Designing an antibody Fv against a Bacteroidales toxin

Target, the toxin component of a Bacteroidales toxin-antitoxin system: MLRDKEINKILESSSMIVCGYAFMWMEDGNIRIIGLNNPNHALVIRPNGEVLETNMDDVEVEIVIGYWTRNQKYMKEDS

Starting Fv, numbered sequentially along each chain: VH: QVQLQQSGAELMKPGASVKISCKATGYTSTNYVFAWVKQRPGHGLEWIGEILPALGIINYNEKFKGKATFTADTSSNTAYMQLSSLTSEDSAVYYCARRDIFDPDSDYWGQGTTLTVSS VL: DIQMTQTTSSLSASLGDRVTISCRASQDIGIGLNWYQQKPDGTVKLLIYYRSNLASGVPSRFSGSGSGTDYSLTISNLEQEDIATYFCQQFMNTLDTFGGGTKLEIK

Backbone model:
Amino acid sequence: MLRDKEINKILESSSMIVCGYAFMWMEDGNIRIIGLNNPNHALVIRPNGEVLETNMDDVEVEIVIGYWTRNQKYMKEDS
Amino acid sequence: QVQLQQSGAELMKPGASVKISCKATGYTSTNYVFAWVKQRPGHGLEWIGEILPALGIINYNEKFKGKATFTADTSSNTAYMQLSSLTSEDSAVYYCARRDIFDPDSDYWGQGTTLTVSS
Amino acid sequence: DIQMTQTTSSLSASLGDRVTISCRASQDIGIGLNWYQQKPDGTVKLLIYYRSNLASGVPSRFSGSGSGTDYSLTISNLEQEDIATYFCQQFMNTLDTFGGGTKLEIK
Repeated sequence: MLRDKEINKILESSSMIVCGYAFMWMEDGNIRIIGLNNPNHALVIRPNGEVLETNMDDVEVEIVIGYWTRNQKYMKEDS
Repeated sequence: QVQLQQSGAELMKPGASVKISCKATGYTSTNYVFAWVKQRPGHGLEWIGEILPALGIINYNEKFKGKATFTADTSSNTAYMQLSSLTSEDSAVYYCARRDIFDPDSDYWGQGTTLTVSS
Repeated sequence: DIQMTQTTSSLSASLGDRVTISCRASQDIGIGLNWYQQKPDGTVKLLIYYRSNLASGVPSRFSGSGSGTDYSLTISNLEQEDIATYFCQQFMNTLDTFGGGTKLEIK
């Protein structure tokens, strides 16, 4: 579990928060997603939704990719 | 749980403008999108665009830029689409749809508004 | 732009049949697909979101599947109330594109 200070840094750097997940642009153009209720679990995807690495299970990954895919067009790149 | 009520059918002459409304009632969140869809026989459903009032975002399908203009009144939970310079090609049923960006299951459609453009 | 094709525009089936409605994307759309039902009176509702998730209030005889470019909606025990036109919709990019629809009739 992340400490409150680490969670606050994630929230300040996040480009979008959807359904308890924080979505953040990486410098390489990929997306890091962190579950705010389980912050030790993360997902890294390409913008098209291709999974690069994760420790989430397959069911969670599919839902999170759905959130990203549906709402990515509203995401602020510099926030 | 959310219901969308669109304004009534319109009979218009070529060259006119029309404004169609879509009012949401029931439980609503602040992070919602209104989308507009055109349906003509033989053309299926065409997405016209969307408005996300909370972030001031409007996205138009390029085909409808200059034809359709979206506005919203957040205090009344109402979205509007104005269609300008009407032609017979604008005769169609127009739907609004509203979805909550935080709940993919929350995706509701209005009853449709029939627009007839004839000389 | 991503094109969505439903090559079958009309389909007749008997009550109790298993019916499959197909939808093809011009490129890989992953889970970026919804299915909608339009009843004869014009009423439209969401059936399936994110390829395979059943929307609330939708009977369990409806299911969605697919991957890459090929997607299907299946009705496992066709009922009279299932007379409707079914549309797929992709949402992978800014433009939400619909398939042309498949009209389902009971013979």

Every structure and outcome here is computed by a model, and none has been measured.

What happens when VH R99T puts a small, neutral side chain into CDR-H3?

Prediction: affinity is higher, and this mutant becomes the running best. VH Arg99 hydrogen-bonded to target Asn71 and Tyr74, but held its positive charge near target Arg70 and Lys73. Threonine only grazes Arg70, so relief from repulsion may explain the gain. The pose also shifts: among other rearrangements, VH Ile101 meets Arg70, while VH Glu50 loses its salt bridge to Lys73.

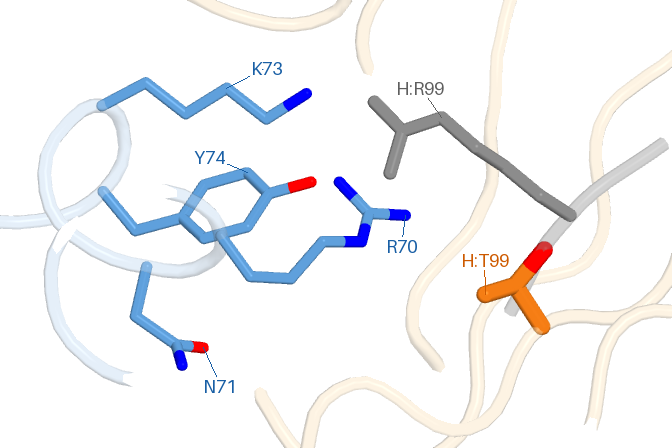
VH R99T beside target Arg70, Asn71, Lys73 and Tyr74, with the old side chain gray, the new one orange and target residues blue. Dashes in these pictures mark polar contacts in a single prediction; the text follows the consensus of the predictions, so the two can differ.

How does VH F102D, an acid for an aromatic ring in CDR-H3, fare?

Prediction: computed binding goes up, and the change is kept. The phenylalanine lay against target Val18 and Cys19, whereas aspartate hydrogen-bonds to the Cys19 backbone, suggesting that this target loop suits a polar partner. The pose moves again. VH Ile101 leaves target Arg70 for Val18, and VH Glu50 regains its salt bridge to target Lys73.

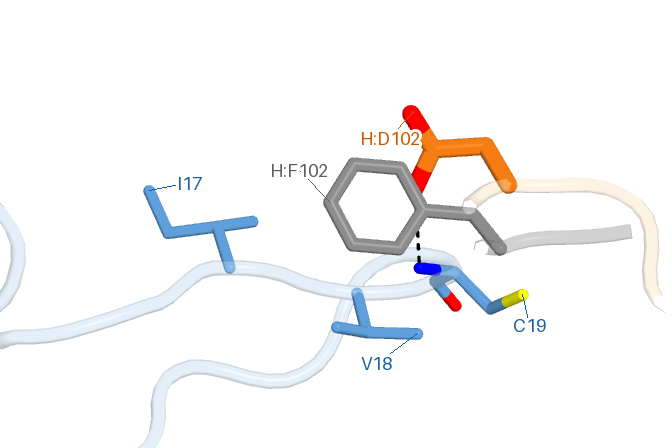
VH F102D near target Ile17, Val18 and Cys19, with the old binder laid onto the new pose.

What does a similar swap do in CDR-L3, with VL F91E?

Prediction: a large loss, so the running best stands. VL Phe91 rests against Thr69 and Arg70 on a target helix. Glutamate might seem a natural partner for arginine, but the model cannot place this mutant reliably. Losing the ring's broad nonpolar surface may be part of the cost.

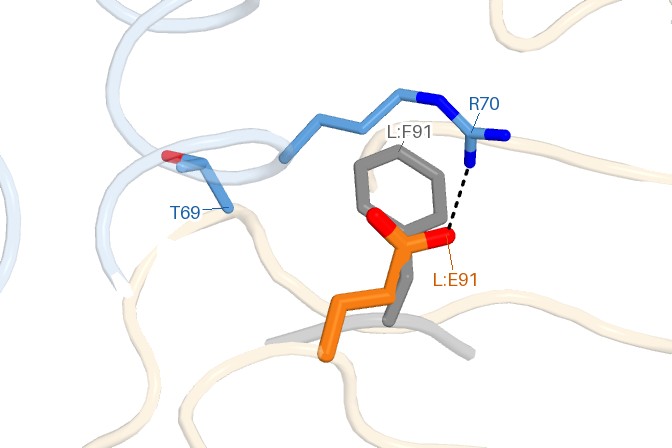
VL F91E with target Thr69 and Arg70.

What about an aromatic ring next door, VL M92F?

Prediction: affinity is about the same, and methionine stays. It sits against target Thr69, while phenylalanine only brushes Asn48, Thr69 and Gln72. VL Ile31 picks up contact with target Glu62, to no net benefit.

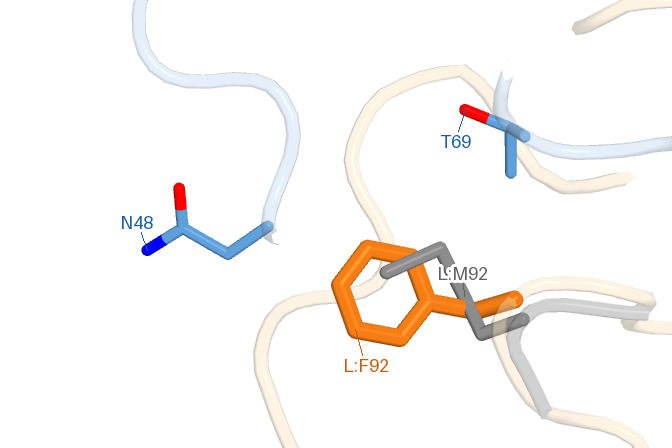
VL M92F with target Asn48 and Thr69.

What follows when VL Y50F removes a hydroxyl from CDR-L2?

Prediction: the mutant ranks level with the running best and is not kept. Both rings cover target Ile63, Gly66, Tyr67 and Arg70, so the hydroxyl appears dispensable.

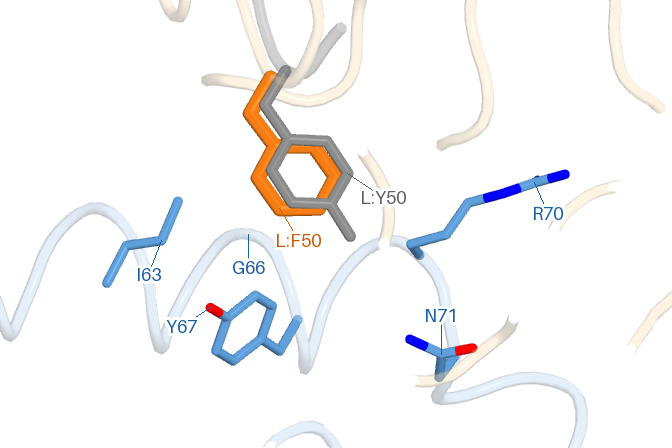
VL Y50F with target Ile63, Gly66, Tyr67, Arg70 and Asn71.

How does CDR-H3 respond when VH D103L replaces an acid with a hydrophobic residue?

Prediction: computed binding holds steady, and aspartate remains. Either side chain scarcely reaches target Cys19, which probably leaves its chemistry little to act on.

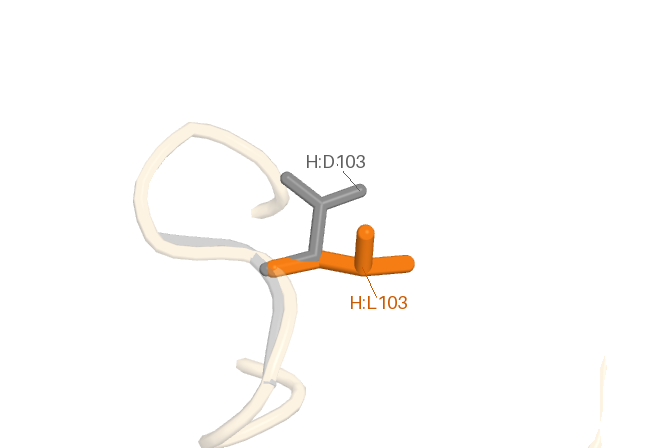
VH D103L, with no target residue close enough to be drawn.

What if VH T99R returns the original arginine to CDR-H3?

Prediction: affinity increases, making this the running best. Threonine hardly met target Arg70; arginine lies against it, despite their like charges, and hydrogen-bonds to target Asn71 and Tyr74. VL Asp96 also gains a salt bridge to Arg70, and VL Thr94 a backbone hydrogen bond to target Lys73.

Removing this arginine helped earlier, but VH Asp102 has since arrived and the pose has moved. The nearby acid may offset the positive charge, and the arginine no longer crowds Lys73. A residue's value can depend on its neighbours, so an earlier choice is worth retesting.

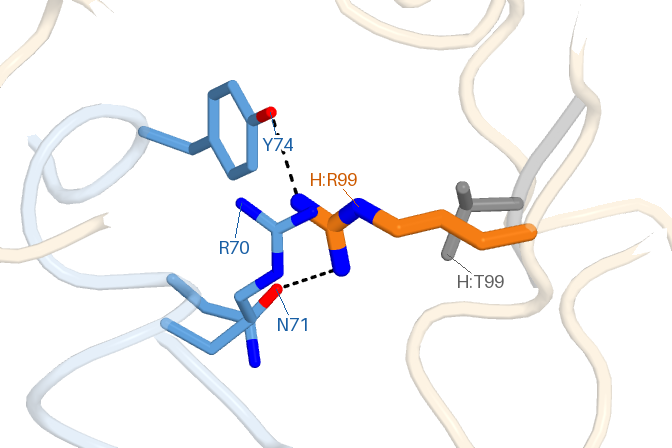
VH T99R with target Arg70, Asn71 and Tyr74.

With arginine restored, what does VL M92F do in CDR-L3?

Prediction: again no real difference, and the change is dropped. This time the ring settles against target Asn48 in place of methionine's contact with Thr69, apparently an even trade.

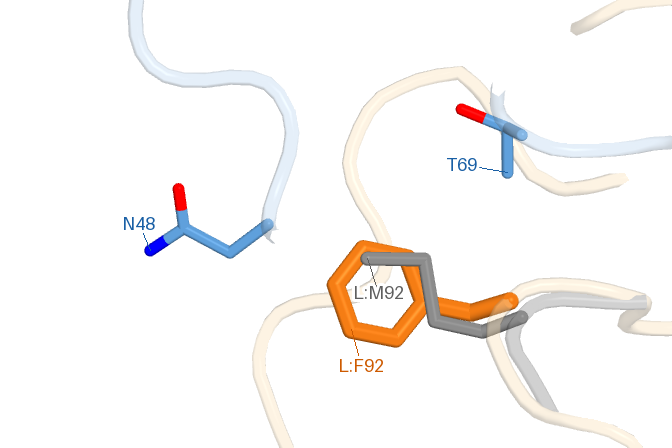
VL M92F beside target Asn48 and Thr69.

What comes of enlarging a CDR-H2 side chain with VH L52F?

Prediction: affinity is essentially unchanged, so leucine stays. Both residues lean on target Tyr74, and VH Ile101 adds contact with target Asn71. An aromatic partner for Tyr74 seems to offer nothing here beyond an aliphatic one.

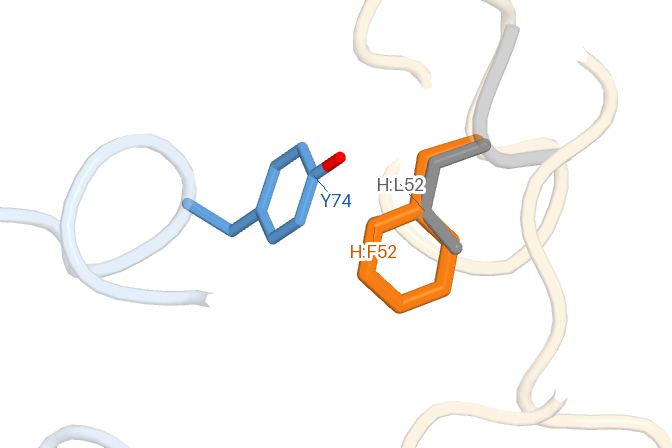
VH L52F with target Tyr74.

How does proline fare in CDR-H3, as VH R99P?

Prediction: the mutant ranks far lower and is discarded. Proline only skims target Arg70 and forfeits the hydrogen bonds to Asn71 and Tyr74. Threonine lacked those too, yet helped in the starting design, so proline's rigid backbone may impose a further cost on the loop.

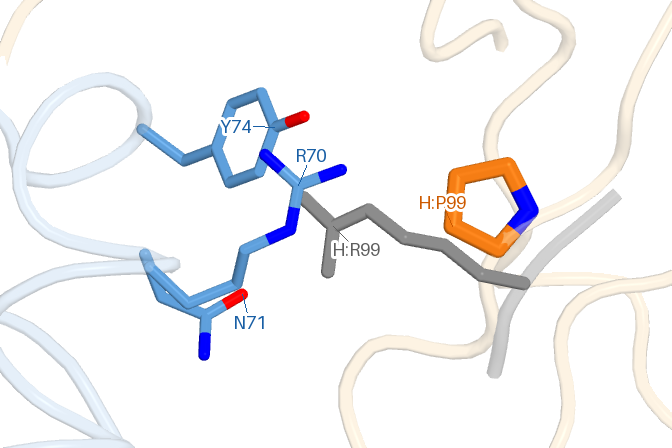
VH R99P with target Arg70, Asn71 and Tyr74.

And what of proline in CDR-H2, as VH L55P?

Prediction: computed binding stays about level, and the change is not adopted. Leucine only just reaches target Tyr74, and proline makes no lasting target contact. There seems to be little to lose at this edge of the site.

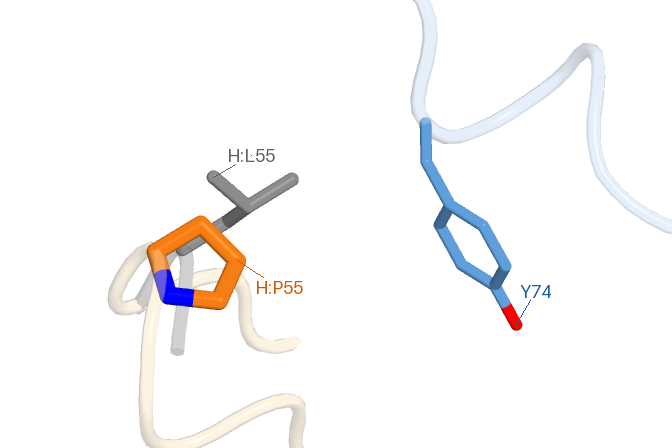
VH L55P with target Tyr74.

What happens when VL F91S places a small polar residue in CDR-L3?

Prediction: affinity decreases, and phenylalanine is retained. Serine still meets target Arg70 but loses Thr69. No charge is introduced, so the result suggests that the ring's bulk itself matters.

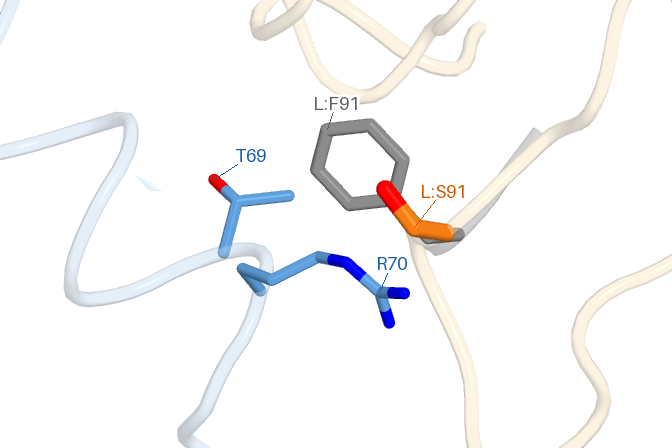
VL F91S with target Thr69 and Arg70.

How does a more flexible CDR-H2 side chain, VH I57M, compare?

Prediction: it ranks alongside the running best, which stands. Methionine rests on target Tyr74 as isoleucine does, so either nonpolar shape appears to serve.

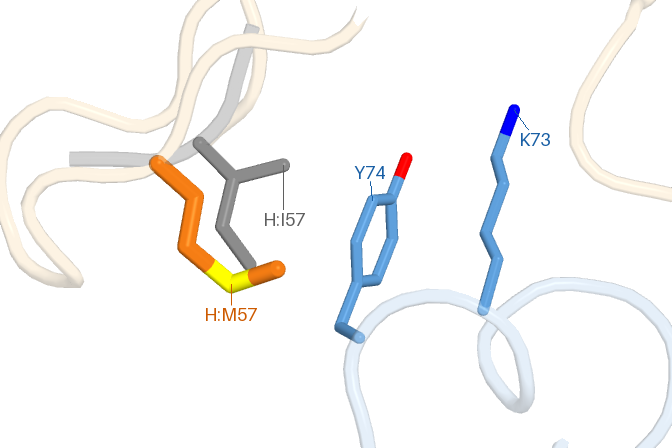
VH I57M with target Lys73 and Tyr74.

What is the effect of trimming a carbon from CDR-H3 with VH I101V?

Prediction: neither gain nor loss, and isoleucine stays. It spans target Val18 and Tyr74, whereas valine keeps only Val18. VL Ile31 also slips off target Gly66. The contacts do not explain why these losses go unpenalized.

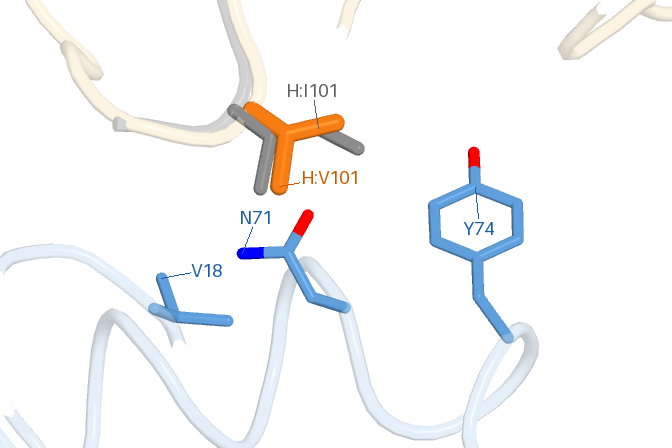
VH I101V with target Val18, Asn71 and Tyr74.

What does a ring bearing a hydroxyl do in CDR-L3, as VL M92Y?

Prediction: affinity is much as before, and the change is set aside. Tyrosine exchanges methionine's contact with target Thr69 for glancing ones with Asn48, Thr69 and Gln72. Like phenylalanine, it seems to find no snug niche.

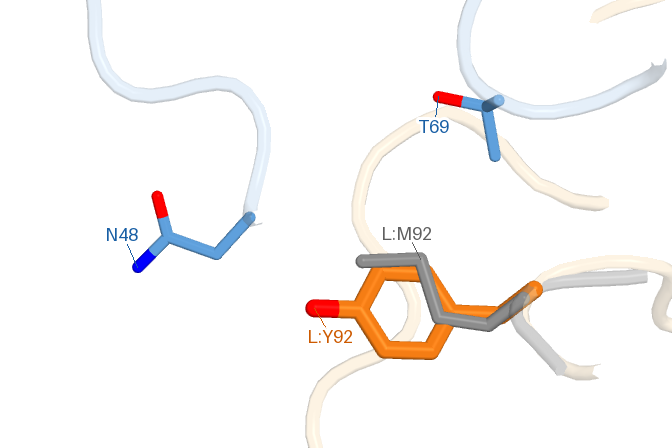
VL M92Y with target Asn48 and Thr69.

What about a positive charge in CDR-L3, with VL F91K?

Prediction: computed binding goes down sharply, and the mutant is rejected. The ring that covered target Thr69 and Arg70 is gone, and no dependable pose emerges. Repulsion from Arg70 cannot be the general explanation, since glutamate also fares very badly. More likely the site needs nonpolar bulk and tolerates neither charge.

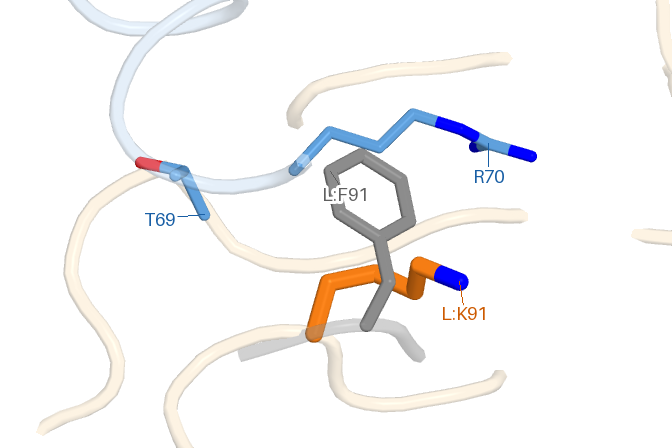
VL F91K with target Thr69 and Arg70.

How does lysine fare in CDR-L2, as VL Y50K?

Prediction: affinity is lower, so tyrosine remains. Lysine keeps contact with target Gly66 but gives up Ile63, Tyr67 and Arg70. VL Ile31 moves from target Ile65 and Gly66 to Thr69, and VL Arg51 loses its salt bridge to target Glu62. Since phenylalanine is tolerated, the likely need is a flat ring against the helix, where tiny Gly66 leaves room.

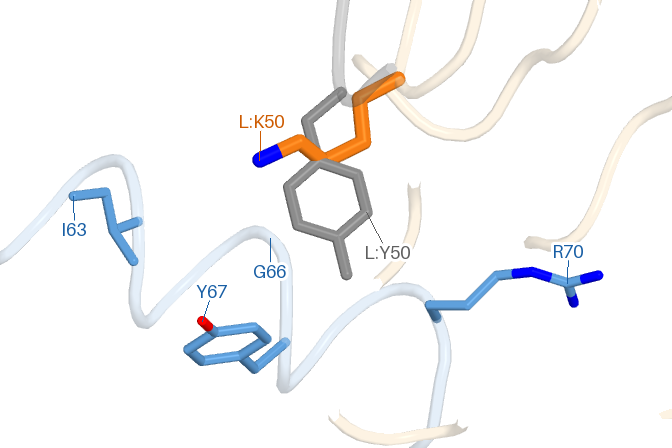
VL Y50K with target Ile63, Gly66, Tyr67 and Arg70.

The best design overall is the running best reached with VH T99R: VH: QVQLQQSGAELMKPGASVKISCKATGYTSTNYVFAWVKQRPGHGLEWIGEILPALGIINYNEKFKGKATFTADTSSNTAYMQLSSLTSEDSAVYYCARRDIDDPDSDYWGQGTTLTVSS VL: DIQMTQTTSSLSASLGDRVTISCRASQDIGIGLNWYQQKPDGTVKLLIYYRSNLASGVPSRFSGSGSGTDYSLTISNLEQEDIATYFCQQFMNTLDTFGGGTKLEIK

Because VH Arg99 is back, it differs from the start only by VH F102D, which therefore accounts for a large predicted gain. The modelled interface is of moderate confidence.

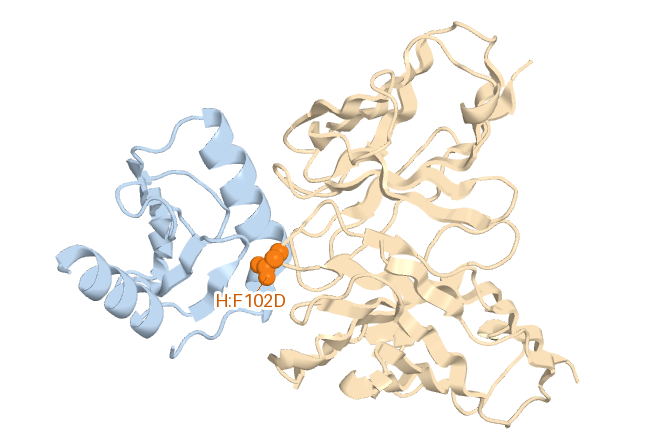
The whole final complex, with the target pale blue, the binder pale orange and the side chain that differs from the start as orange spheres.

What, then, does this target want? The predictions favor aromatic rings against its helical surface: VL Phe91 over target Thr69 and Arg70, and tyrosine or phenylalanine at VL position 50 over Ile63, Gly66, Tyr67 and Arg70. They favor aspartate at VH position 102, bonding to the target Cys19 backbone, and, with that acid present, VH Arg99 bonding to target Asn71 and Tyr74.

Nonpolar VH Val33, Leu52, Ile57 and Ile101 surround target Tyr74, and the conservative swaps tried in this group are neutral. Modelled salt bridges join VH Glu50 to target Lys73, VL Asp96 to Arg70 and Lys73, and VL Arg51 to Glu62, though these binder residues were never varied. VH positions 55 and 103 and VL position 92 appear permissive. The predictions argue against a charged or small polar residue at VL position 91, lysine at VL position 50, and proline at VH position 99.